The target was an IraD/Gp25-like domain-containing protein from Betaproteobacteria.

Target sequence: MSSYTGMDAATGRAIHDDDHIRQSIARILTTPRGSRIERREFGSILPDLIDRPLNGKTRMQAMATTVMALAAWEPRIELTRVLLQTGTGAAAGALTIDIDARRRAGGQPLQFAIPLRS

Starting nanobody, numbered sequentially along the chain: EVQLVESGGGVVQPGGSLRLSCAASGFTFSDVIMYWYRQAAGIERELIASIDTDGTANTVDSVKGRFTISRDNSENTMYLQMNSLRAEDTGLYYCTATQQRPEGYGLNVKRYWGQGTLVTVSS

Predicted structure:
Amino acid sequence: MSSYTGMDAATGRAIHDDDHIRQSIARILTTPRGSRIERREFGSILPDLIDRPLNGKTRMQAMATTVMALAAWEPRIELTRVLLQTGTGAAAGALTIDIDARRRAGGQPLQFAIPLRS
Amino acid sequence: EVQLVESGGGVVQPGGSLRLSCAASGFTFSDVIMYWYRQAAGIERELIASIDTDGTANTVDSVKGRFTISRDNSENTMYLQMNSLRAEDTGLYYCTATQQRPEGYGLNVKRYWGQGTLVTVSS
């Protein structure tokens, strides 16, 4: 998005913070719970849920798991909506989780698309 | 209207104990996951403990064995029992609830925070 790629002081700080938040979200969602020795509770069960074919029930479980994990481990944002996107045609089987949130400090709206399976 | 009211904070000596409470209203308490967070001065707030709808509790490693989270669904109240307190446990303790509502193919989410209760551990 070219609207925030400028390097002025205000936009530069916001761009850096958003990248850090995106990286944190990706780590939280893709780290299986119990896989980190010093922080066994960190992560989510999302990798286990999406390892098998999804149906309507498990799609809802995947989104609920995303909400629970981010609510636990990413306090800089307040989630507003989560949507699991599935690929079509040549991208069948691909999964992305779309996350709408607001930055807790200041209320700036944020959106992230986190690939879960290609 | 959703309300979360923390209480039980105070000043204690190292090695002391406190029990924090979070009284909740305005939603079906048994249907939501509840969390405790701590915020020390100059630091982002950090997760301390969570308790799932089925009562499954998790605490972070830094307080494991010292803090116990629990909930009483009949009283719409979550608790944090804090034992063997240390100076680094000083901070503002918040409870939070996360509500989810299906809408279309997605989930709408709303998170509620309490005002916090201050815990000071000093000799």
């Amino acid at each position: 998005m070219s609207s925030y790629t400028g390097m002025d002081a205000a936009t530069g700080r916001a761009i850096h913070d958003d990248d850090h938040i995106r990286q944190s979200i990706a780590r939280i969602l893709t780290t299986p719970r119990g896989s980190r020795i010093e922080r066994r509770e960190f992560g989510s069960i999302l990798p286990d849920l999406i390892d098998r074919p999804l149906n309507g029930k498990t799609r809802m479980q995947a989104m609920a798991t995303t909400v629970m994990a981010l609510a636990a481990w990413e306090p800089r944002i307040e989630l507003t909506r989560v949507l699991l996107q599935t690929g079509t045609g040549a991208a069948a089987g691909a999964l992305t989780i779309d996350i709408d949130a607001r930055r807790r400090a200041g209320g700036q709206p944020l959106q992230f698309a986190i690939p879960l399976r290609s | 209207e959703v309300q979360l009211v923390e209480s039980g904070g105070g000043v204690v000596q190292p090695g002391g104990s406190l029990r924090l409470s979070c009284a909740a209203s305005g939603f079906t308490f048994s249907d939501v996951i509840m969390y405790w967070y701590r915020q020390a001065a100059g630091i982002e707030r950090e997760l301390i403990a969570s308790i799932d709808t089925d009562g499954t509790a998790n605490t972070v490693d830094s307080v494991k064995g010292r803090f116990t989270i629990s909930r009483d669904n009949s009283e719409n109240t979550m608790y944090l029992q804090m034992n063997s307190l240390r100076a680094e446990d000083t901070g503002l303790y918040y409870c939070t609830a996360t509500q989810q509502r299906p809408e279309g193919y997605g989930l709408n989410v709303k998170r509620y925070w309490g005002q916090g209760t201050l815990v000071t551990v000093s000799s």

All structures, and all judgments of whether a mutation strengthened, weakened or preserved binding, were computed rather than measured.

The first candidate combined p.Thr98Leu and p.Val109Tyr in the binder's CDR3 loop. Thr98 rested on target Ala71, while Val109 lay against target Val67, Leu79 and Thr80, sharing a backbone hydrogen bond with the last. With these mutations, the binder was expected to bind far less tightly. No reliable pose emerged; one or both larger side chains may have lacked room.

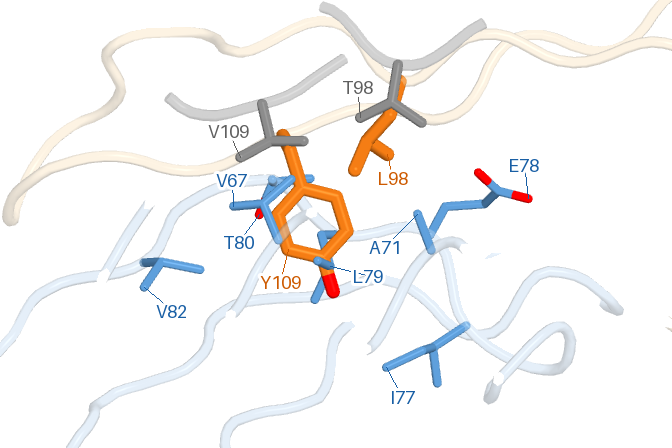
Mutations p.Val109Tyr and p.Thr98Leu are overlaid on the earlier pose, with old side chains gray, new ones orange, and target residues, including Val67, Ala71 and Leu79, blue. The close-ups each come from a single predicted structure, whose polar contacts are dashed; the text follows the consensus of the predictions, so the two can differ.

The starting sequence remained the working design and next received p.Gln100Tyr and p.Gly106Trp in CDR3. Gln100 contacted target Ala64 and Val67, and Gly106 grazed target Met60, Met63 and Arg81 to Leu83. The prediction, in short, was worse binding. Tyr100 kept the same partners and Trp106 spread over the target strand, but binder Glu103 lost its backbone hydrogen bond to target Arg81, suggesting that added bulk had displaced the loop.

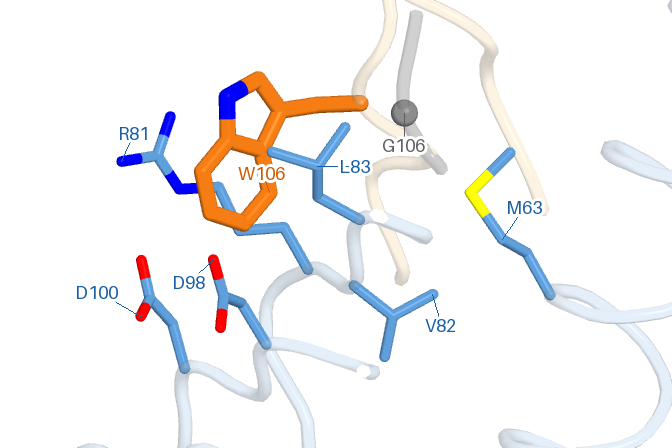
Mutation p.Gly106Trp is shown with target Arg81, Val82, Leu83, Asp98 and Asp100.

Another candidate paired p.Asn58Asp in CDR2 with p.Leu107Glu in CDR3. Asn58 scarcely reached target Arg33, whereas Leu107 sat against target Met60, Met63 and Ala64 and bonded, backbone to backbone, with target Val82. Affinity was predicted to fall sharply. The complex could not be modelled with confidence, but placing a charge on a hydrophobic patch was a plausible cause.

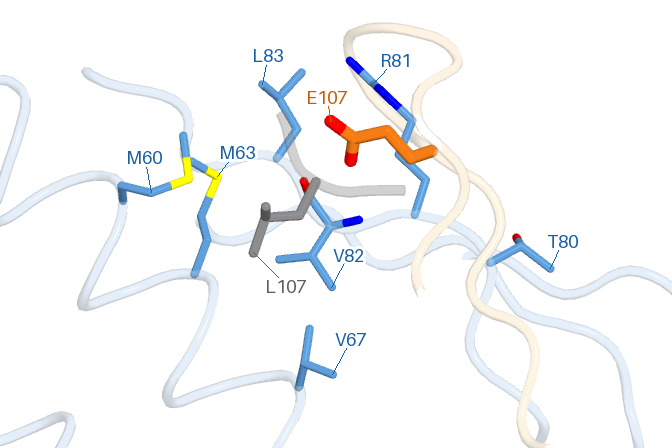
Mutation p.Leu107Glu is overlaid on the earlier pose beside target Met60, Met63 and Val82.

Mutations p.Asn58Arg and p.Gln100Met replaced the asparagine near target Arg33 and the glutamine on target Ala64 and Val67. What they produced, in the model, was tighter binding, and both entered the working design. Met100 covered the same helical patch, which may have preferred its nonpolar side chain. Arg58 lay near the like-charged target Arg33, hardly an obvious benefit, and neither mutation could be credited alone.

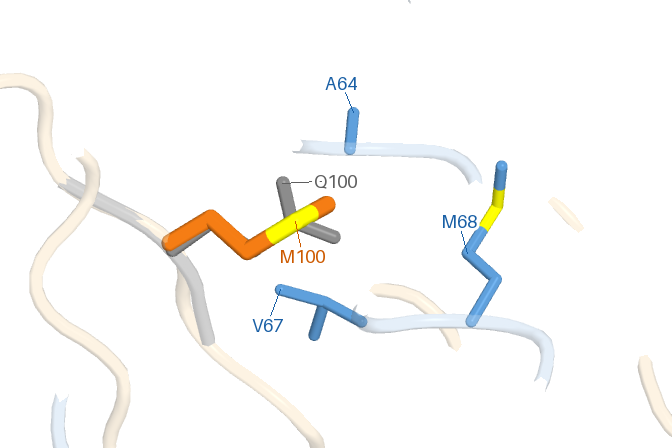
Mutation p.Gln100Met is shown with target Ala64, Val67 and Met68.

Next, p.Met100Tyr and p.Val109Trp put aromatic rings at two binder positions that both touched target Val67. Much weaker binding was computed than for the working design. No dependable pose was obtained. As in the first candidate, a ring had replaced Val109, which hinted at limited space beside the target strand, although each case included a second mutation.

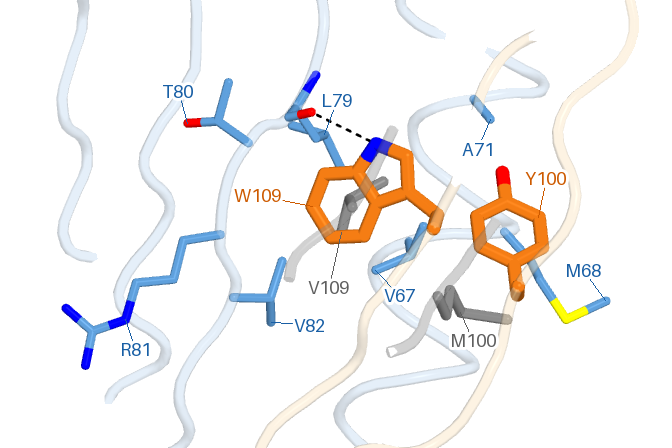
Mutations p.Val109Trp and p.Met100Tyr are shown with target Val67, Met68, Leu79 and Thr80.

The single mutation p.Tyr105Glu altered a CDR3 residue that brushed target Met63, Arg81 and Leu83. It was flagged as probably indistinguishable from the working design in predicted binding and was not kept. Glu105 only skimmed those residues and target Arg59, so the ring had apparently contributed little.

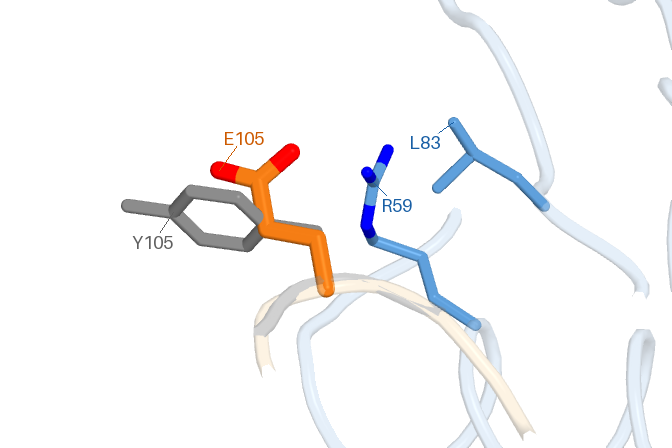
Mutation p.Tyr105Glu is shown with target Arg59 and Leu83.

The following candidate carried p.Tyr35His in CDR1 and p.Leu107Tyr in CDR3. Tyr35 leaned on target Ala71, and Leu107 on target Met60, Met63, Ala64 and Val82. With this pair, the binder was expected to bind much less tightly. His35 hardly reached Ala71, while Tyr107 kept the backbone bond but no longer nestled against Ala64 or Val82. A poorer fit at either site could have been responsible.

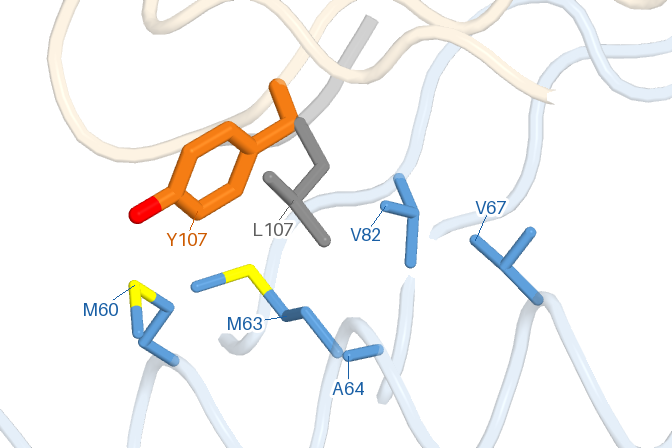
Mutation p.Leu107Tyr is shown with target Met60, Met63, Ala64 and Val82.

Mutations p.Gly106Leu and p.Asn108Trp flanked binder Leu107. The glycine lightly touched the target strand, and the asparagine hydrogen-bonded to target Arg81. In brief, the calculation pointed to worse binding. Both new side chains lay against Arg81, but its hydrogen bonds with binder residues 103 and 108 disappeared, as did the packing of Leu107 on target Val82. The added surface seemingly did not repay those losses.

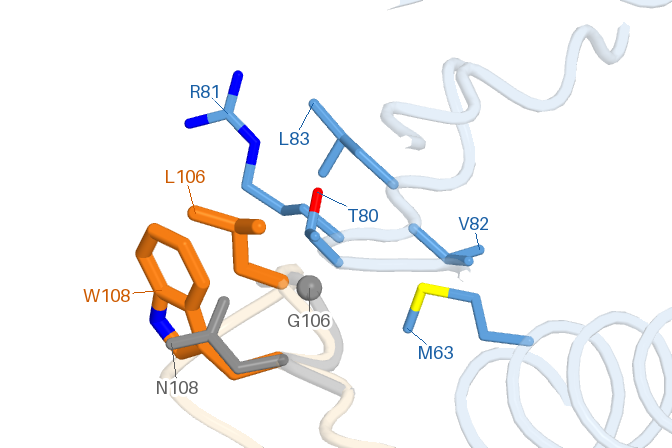
Mutations p.Gly106Leu and p.Asn108Trp are shown with target Arg81, Val82 and Leu83.

Mutation p.Arg111Ser shortened a CDR3 residue that lay on target Ala71 and hydrogen-bonded to its backbone. Affinity was predicted to increase, and the mutation joined the working design. Ser111 made no stable contact; elsewhere, binder Val60 met target Trp73, and binder Lys64 lost a salt bridge with target Glu41. These contacts did not readily explain the gain, though the long, charged arginine may have been costly to accommodate.

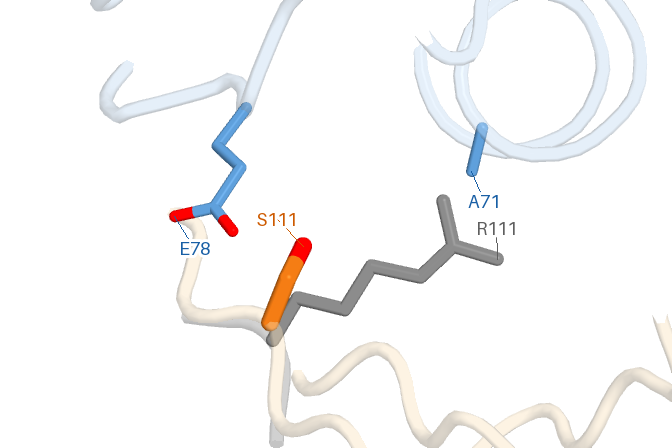
Mutation p.Arg111Ser is shown with target Ala71 and Glu78.

On this new background, p.Tyr105Glu was tested again, replacing a tyrosine in glancing contact with target Arg59, Met63, Arg81 and Leu83. What it produced was essentially unaltered predicted binding, and it was set aside. Glu105 formed a salt bridge with Arg59, and binder Lys64 regained its own with target Glu41. The cost of taking charges out of water may have offset their attraction.

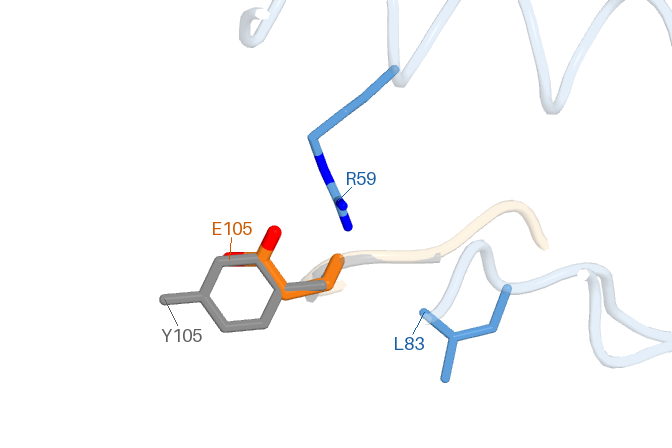
Mutation p.Tyr105Glu is drawn beside target Arg59 and Leu83.

The same tyrosine was changed in a candidate bearing p.Arg58Pro and p.Tyr105Val. In the working design, Arg58 now formed a salt bridge with target Glu41, while remaining near target Arg33. Weaker binding was computed. Val105 settled against target Leu83, but Pro58 could not form the bridge, and binder Asp61 lost its hydrogen bond to the target Arg40 backbone and lay near the like-charged Glu41. Disruption of this polar cluster was a possible cause.

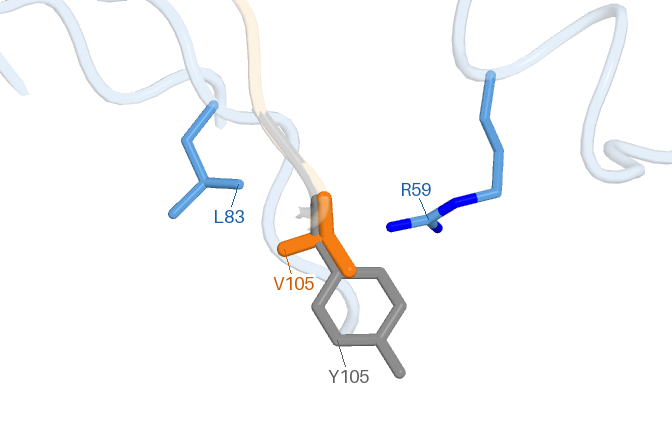
Mutation p.Tyr105Val is shown with target Arg59 and Leu83.

Mutations p.Arg58Lys and p.Gly106Ala exchanged the arginine paired with target Glu41 and added a methyl group beside the target strand. The model flagged this candidate as probably a looser binder than the working design. Lys58 stayed near target Arg33 without bridging to Glu41. Ala106 pressed on target Arg81 and Leu83, and binder Glu103 lost its bond to Arg81. Either loss might have mattered.

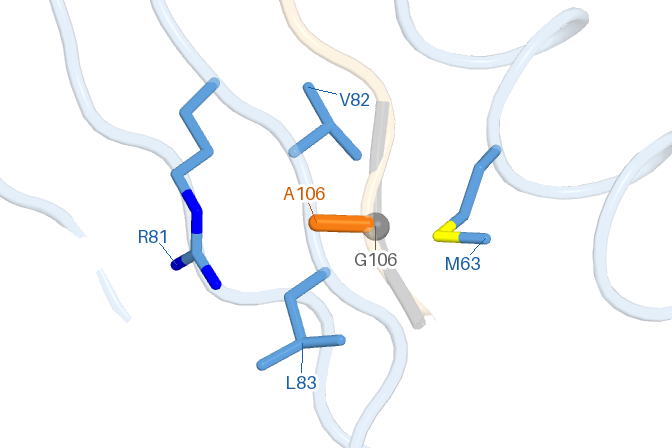
Mutation p.Gly106Ala is shown with target Met63, Arg81, Val82 and Leu83.

Mutation p.Glu103Ser changed the CDR3 residue whose backbone bonded to target Arg81. With serine there, the binder was expected to bind about as tightly, and the working design was retained. The hydrogen bond persisted, presumably because a main-chain interaction did not require the glutamate side chain.

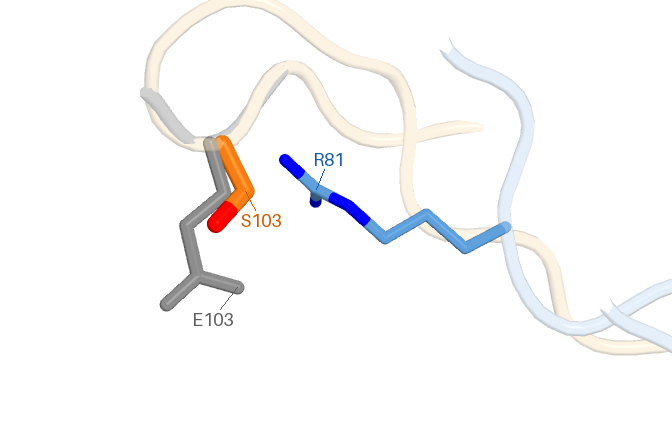
Mutation p.Glu103Ser is shown with target Arg81.

Mutation p.Gly106Phe, made alone, replaced the glycine that skirted target Met63 and Arg81 to Leu83. The short verdict of the prediction was worse binding. Phe106 lay on Arg81 and Leu83, but binder Glu103 and Asn108 both lost their hydrogen bonds to Arg81. This isolated position 106 and suggested that a side chain there disturbed the polar contacts around it.

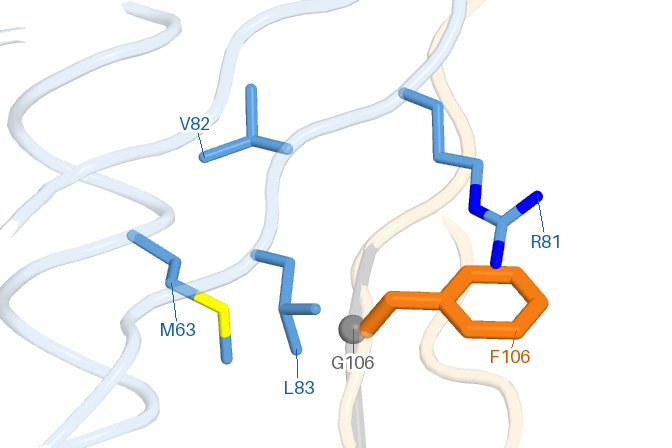
Mutation p.Gly106Phe is shown with target Met63, Arg81, Val82 and Leu83.

The pair p.Glu103Gly and p.Gly106Ala altered both the residue bonded through its backbone to target Arg81 and the glycine that grazed it. Modelled affinity dropped steeply. Ala106 again met target Arg81 and Leu83, Gly103 had no lasting contact, and binder Asn108 lost its hydrogen bond. Extra flexibility at position 103 may have compounded crowding at 106.

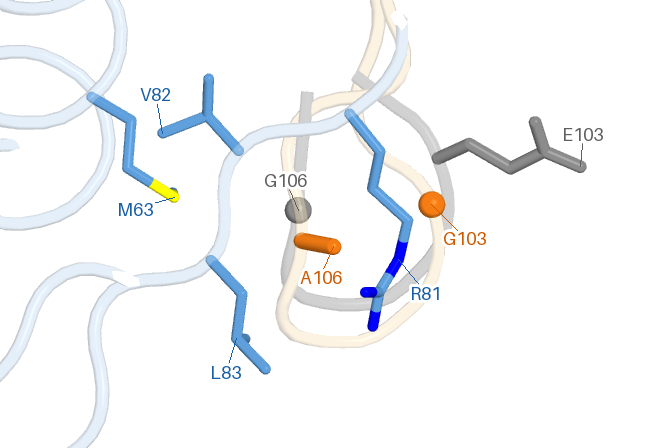
Mutations p.Gly106Ala and p.Glu103Gly are shown with target Met63, Arg81 and Leu83.

In CDR1, p.Tyr35Asp replaced a tyrosine that covered target Ala71 and Ala72 and hydrogen-bonded to the target Met68 backbone. What this produced was weaker predicted binding. Asp35 only just touched Ala71, and binder Arg58 lost its salt bridge. Aspartate was probably too short and too polar for this face of the helix.

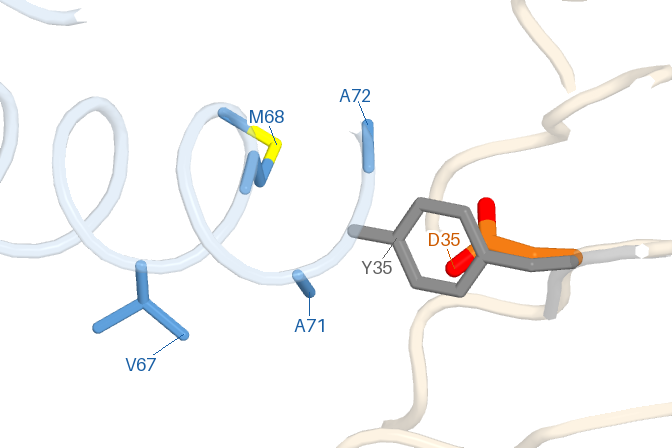
Mutation p.Tyr35Asp is shown with target Met68, Ala71 and Ala72.

Mutations p.Thr98Val and p.Tyr105Glu changed two lightly engaged CDR3 residues, the threonine near target Val67 and Ala71 and the tyrosine near target Arg59 and Leu83. Tighter binding was computed, and both were carried forward. Val98 remained in light contact, and Glu105 formed a salt bridge with Arg59. Because p.Tyr105Glu alone had been neutral, the gain appeared to need Val98, by itself or in combination. Exchanging a hydroxyl for a methyl perhaps suited its nonpolar neighbours.

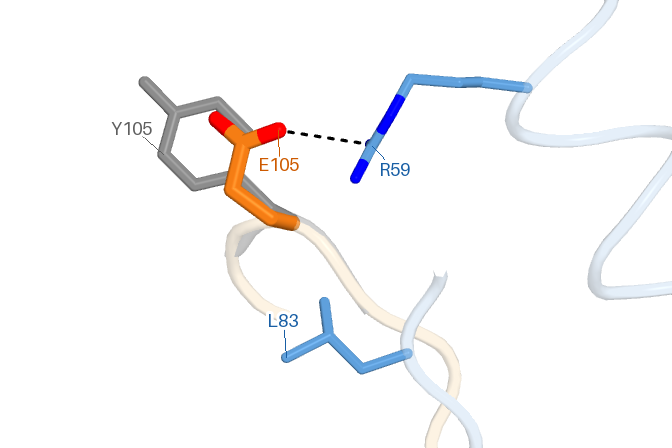
Mutation p.Tyr105Glu appears alongside target Arg59 and Leu83.

Mutation p.Glu103Trp placed a large ring on the residue whose backbone bonded to target Arg81. It was flagged as probably looser in predicted binding than the working design and was not adopted. Trp103 lay against Arg81 without the hydrogen bond, and the binder took a different pose, suggesting that the earlier arrangement did not readily accept the ring.

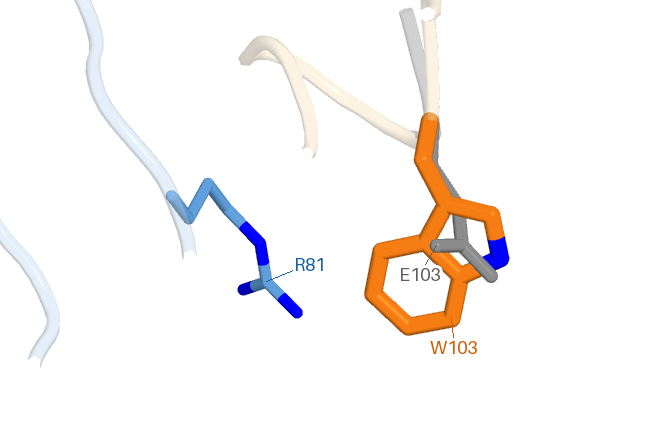
Mutation p.Glu103Trp is shown with target Arg81, with the previous binder overlaid on the new pose.

The best design overall carried p.Asn58Arg, p.Thr98Val, p.Gln100Met, p.Tyr105Glu and p.Arg111Ser. It ranked far above the start in predicted binding, and its interface was modelled with confidence.

Its sequence was: EVQLVESGGGVVQPGGSLRLSCAASGFTFSDVIMYWYRQAAGIERELIASIDTDGTARTVDSVKGRFTISRDNSENTMYLQMNSLRAEDTGLYYCTAVQMRPEGEGLNVKSYWGQGTLVTVSS

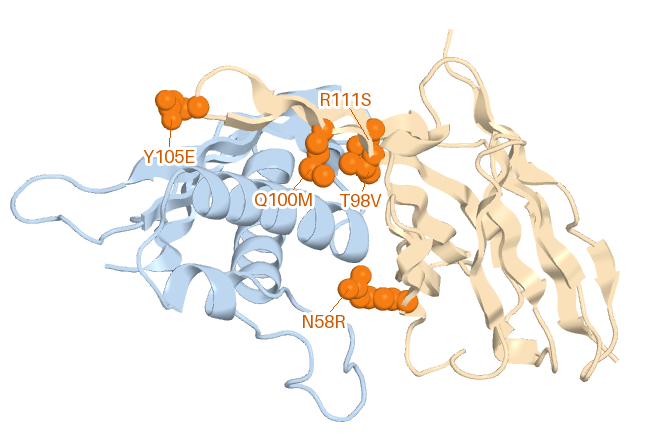
The whole final complex is shown with the target pale blue, the binder pale orange, and side chains that differ from the start as orange spheres.

Against this target, the predictions favored a binder that laid nonpolar side chains along the helical surface and paired its CDR3 backbone with the adjoining strand. Binder Leu107 and Val109 did both, bonding to target Val82 and Thr80. The preferred design also had methionine at 100, a compact valine at 98, and a tyrosine at 35 long enough to reach target Met68, Ala71 and Ala72. Among polar contacts, it kept the Glu103 backbone and Asn108 bonded to target Arg81, and Arg58 paired with target Glu41. Serine was favored over arginine at binder position 111, whereas 105 accepted tyrosine or glutamate and 103 accepted glutamate or serine.

The predictions disfavored every candidate that replaced binder Gly106, Leu107, Val109 or Tyr35, and those with glycine or tryptophan at 103 or proline or lysine in place of Arg58, although many of these mutations were tested only in pairs. Added bulk was consistently disfavored where it came at the expense of hydrogen bonding to target Arg81.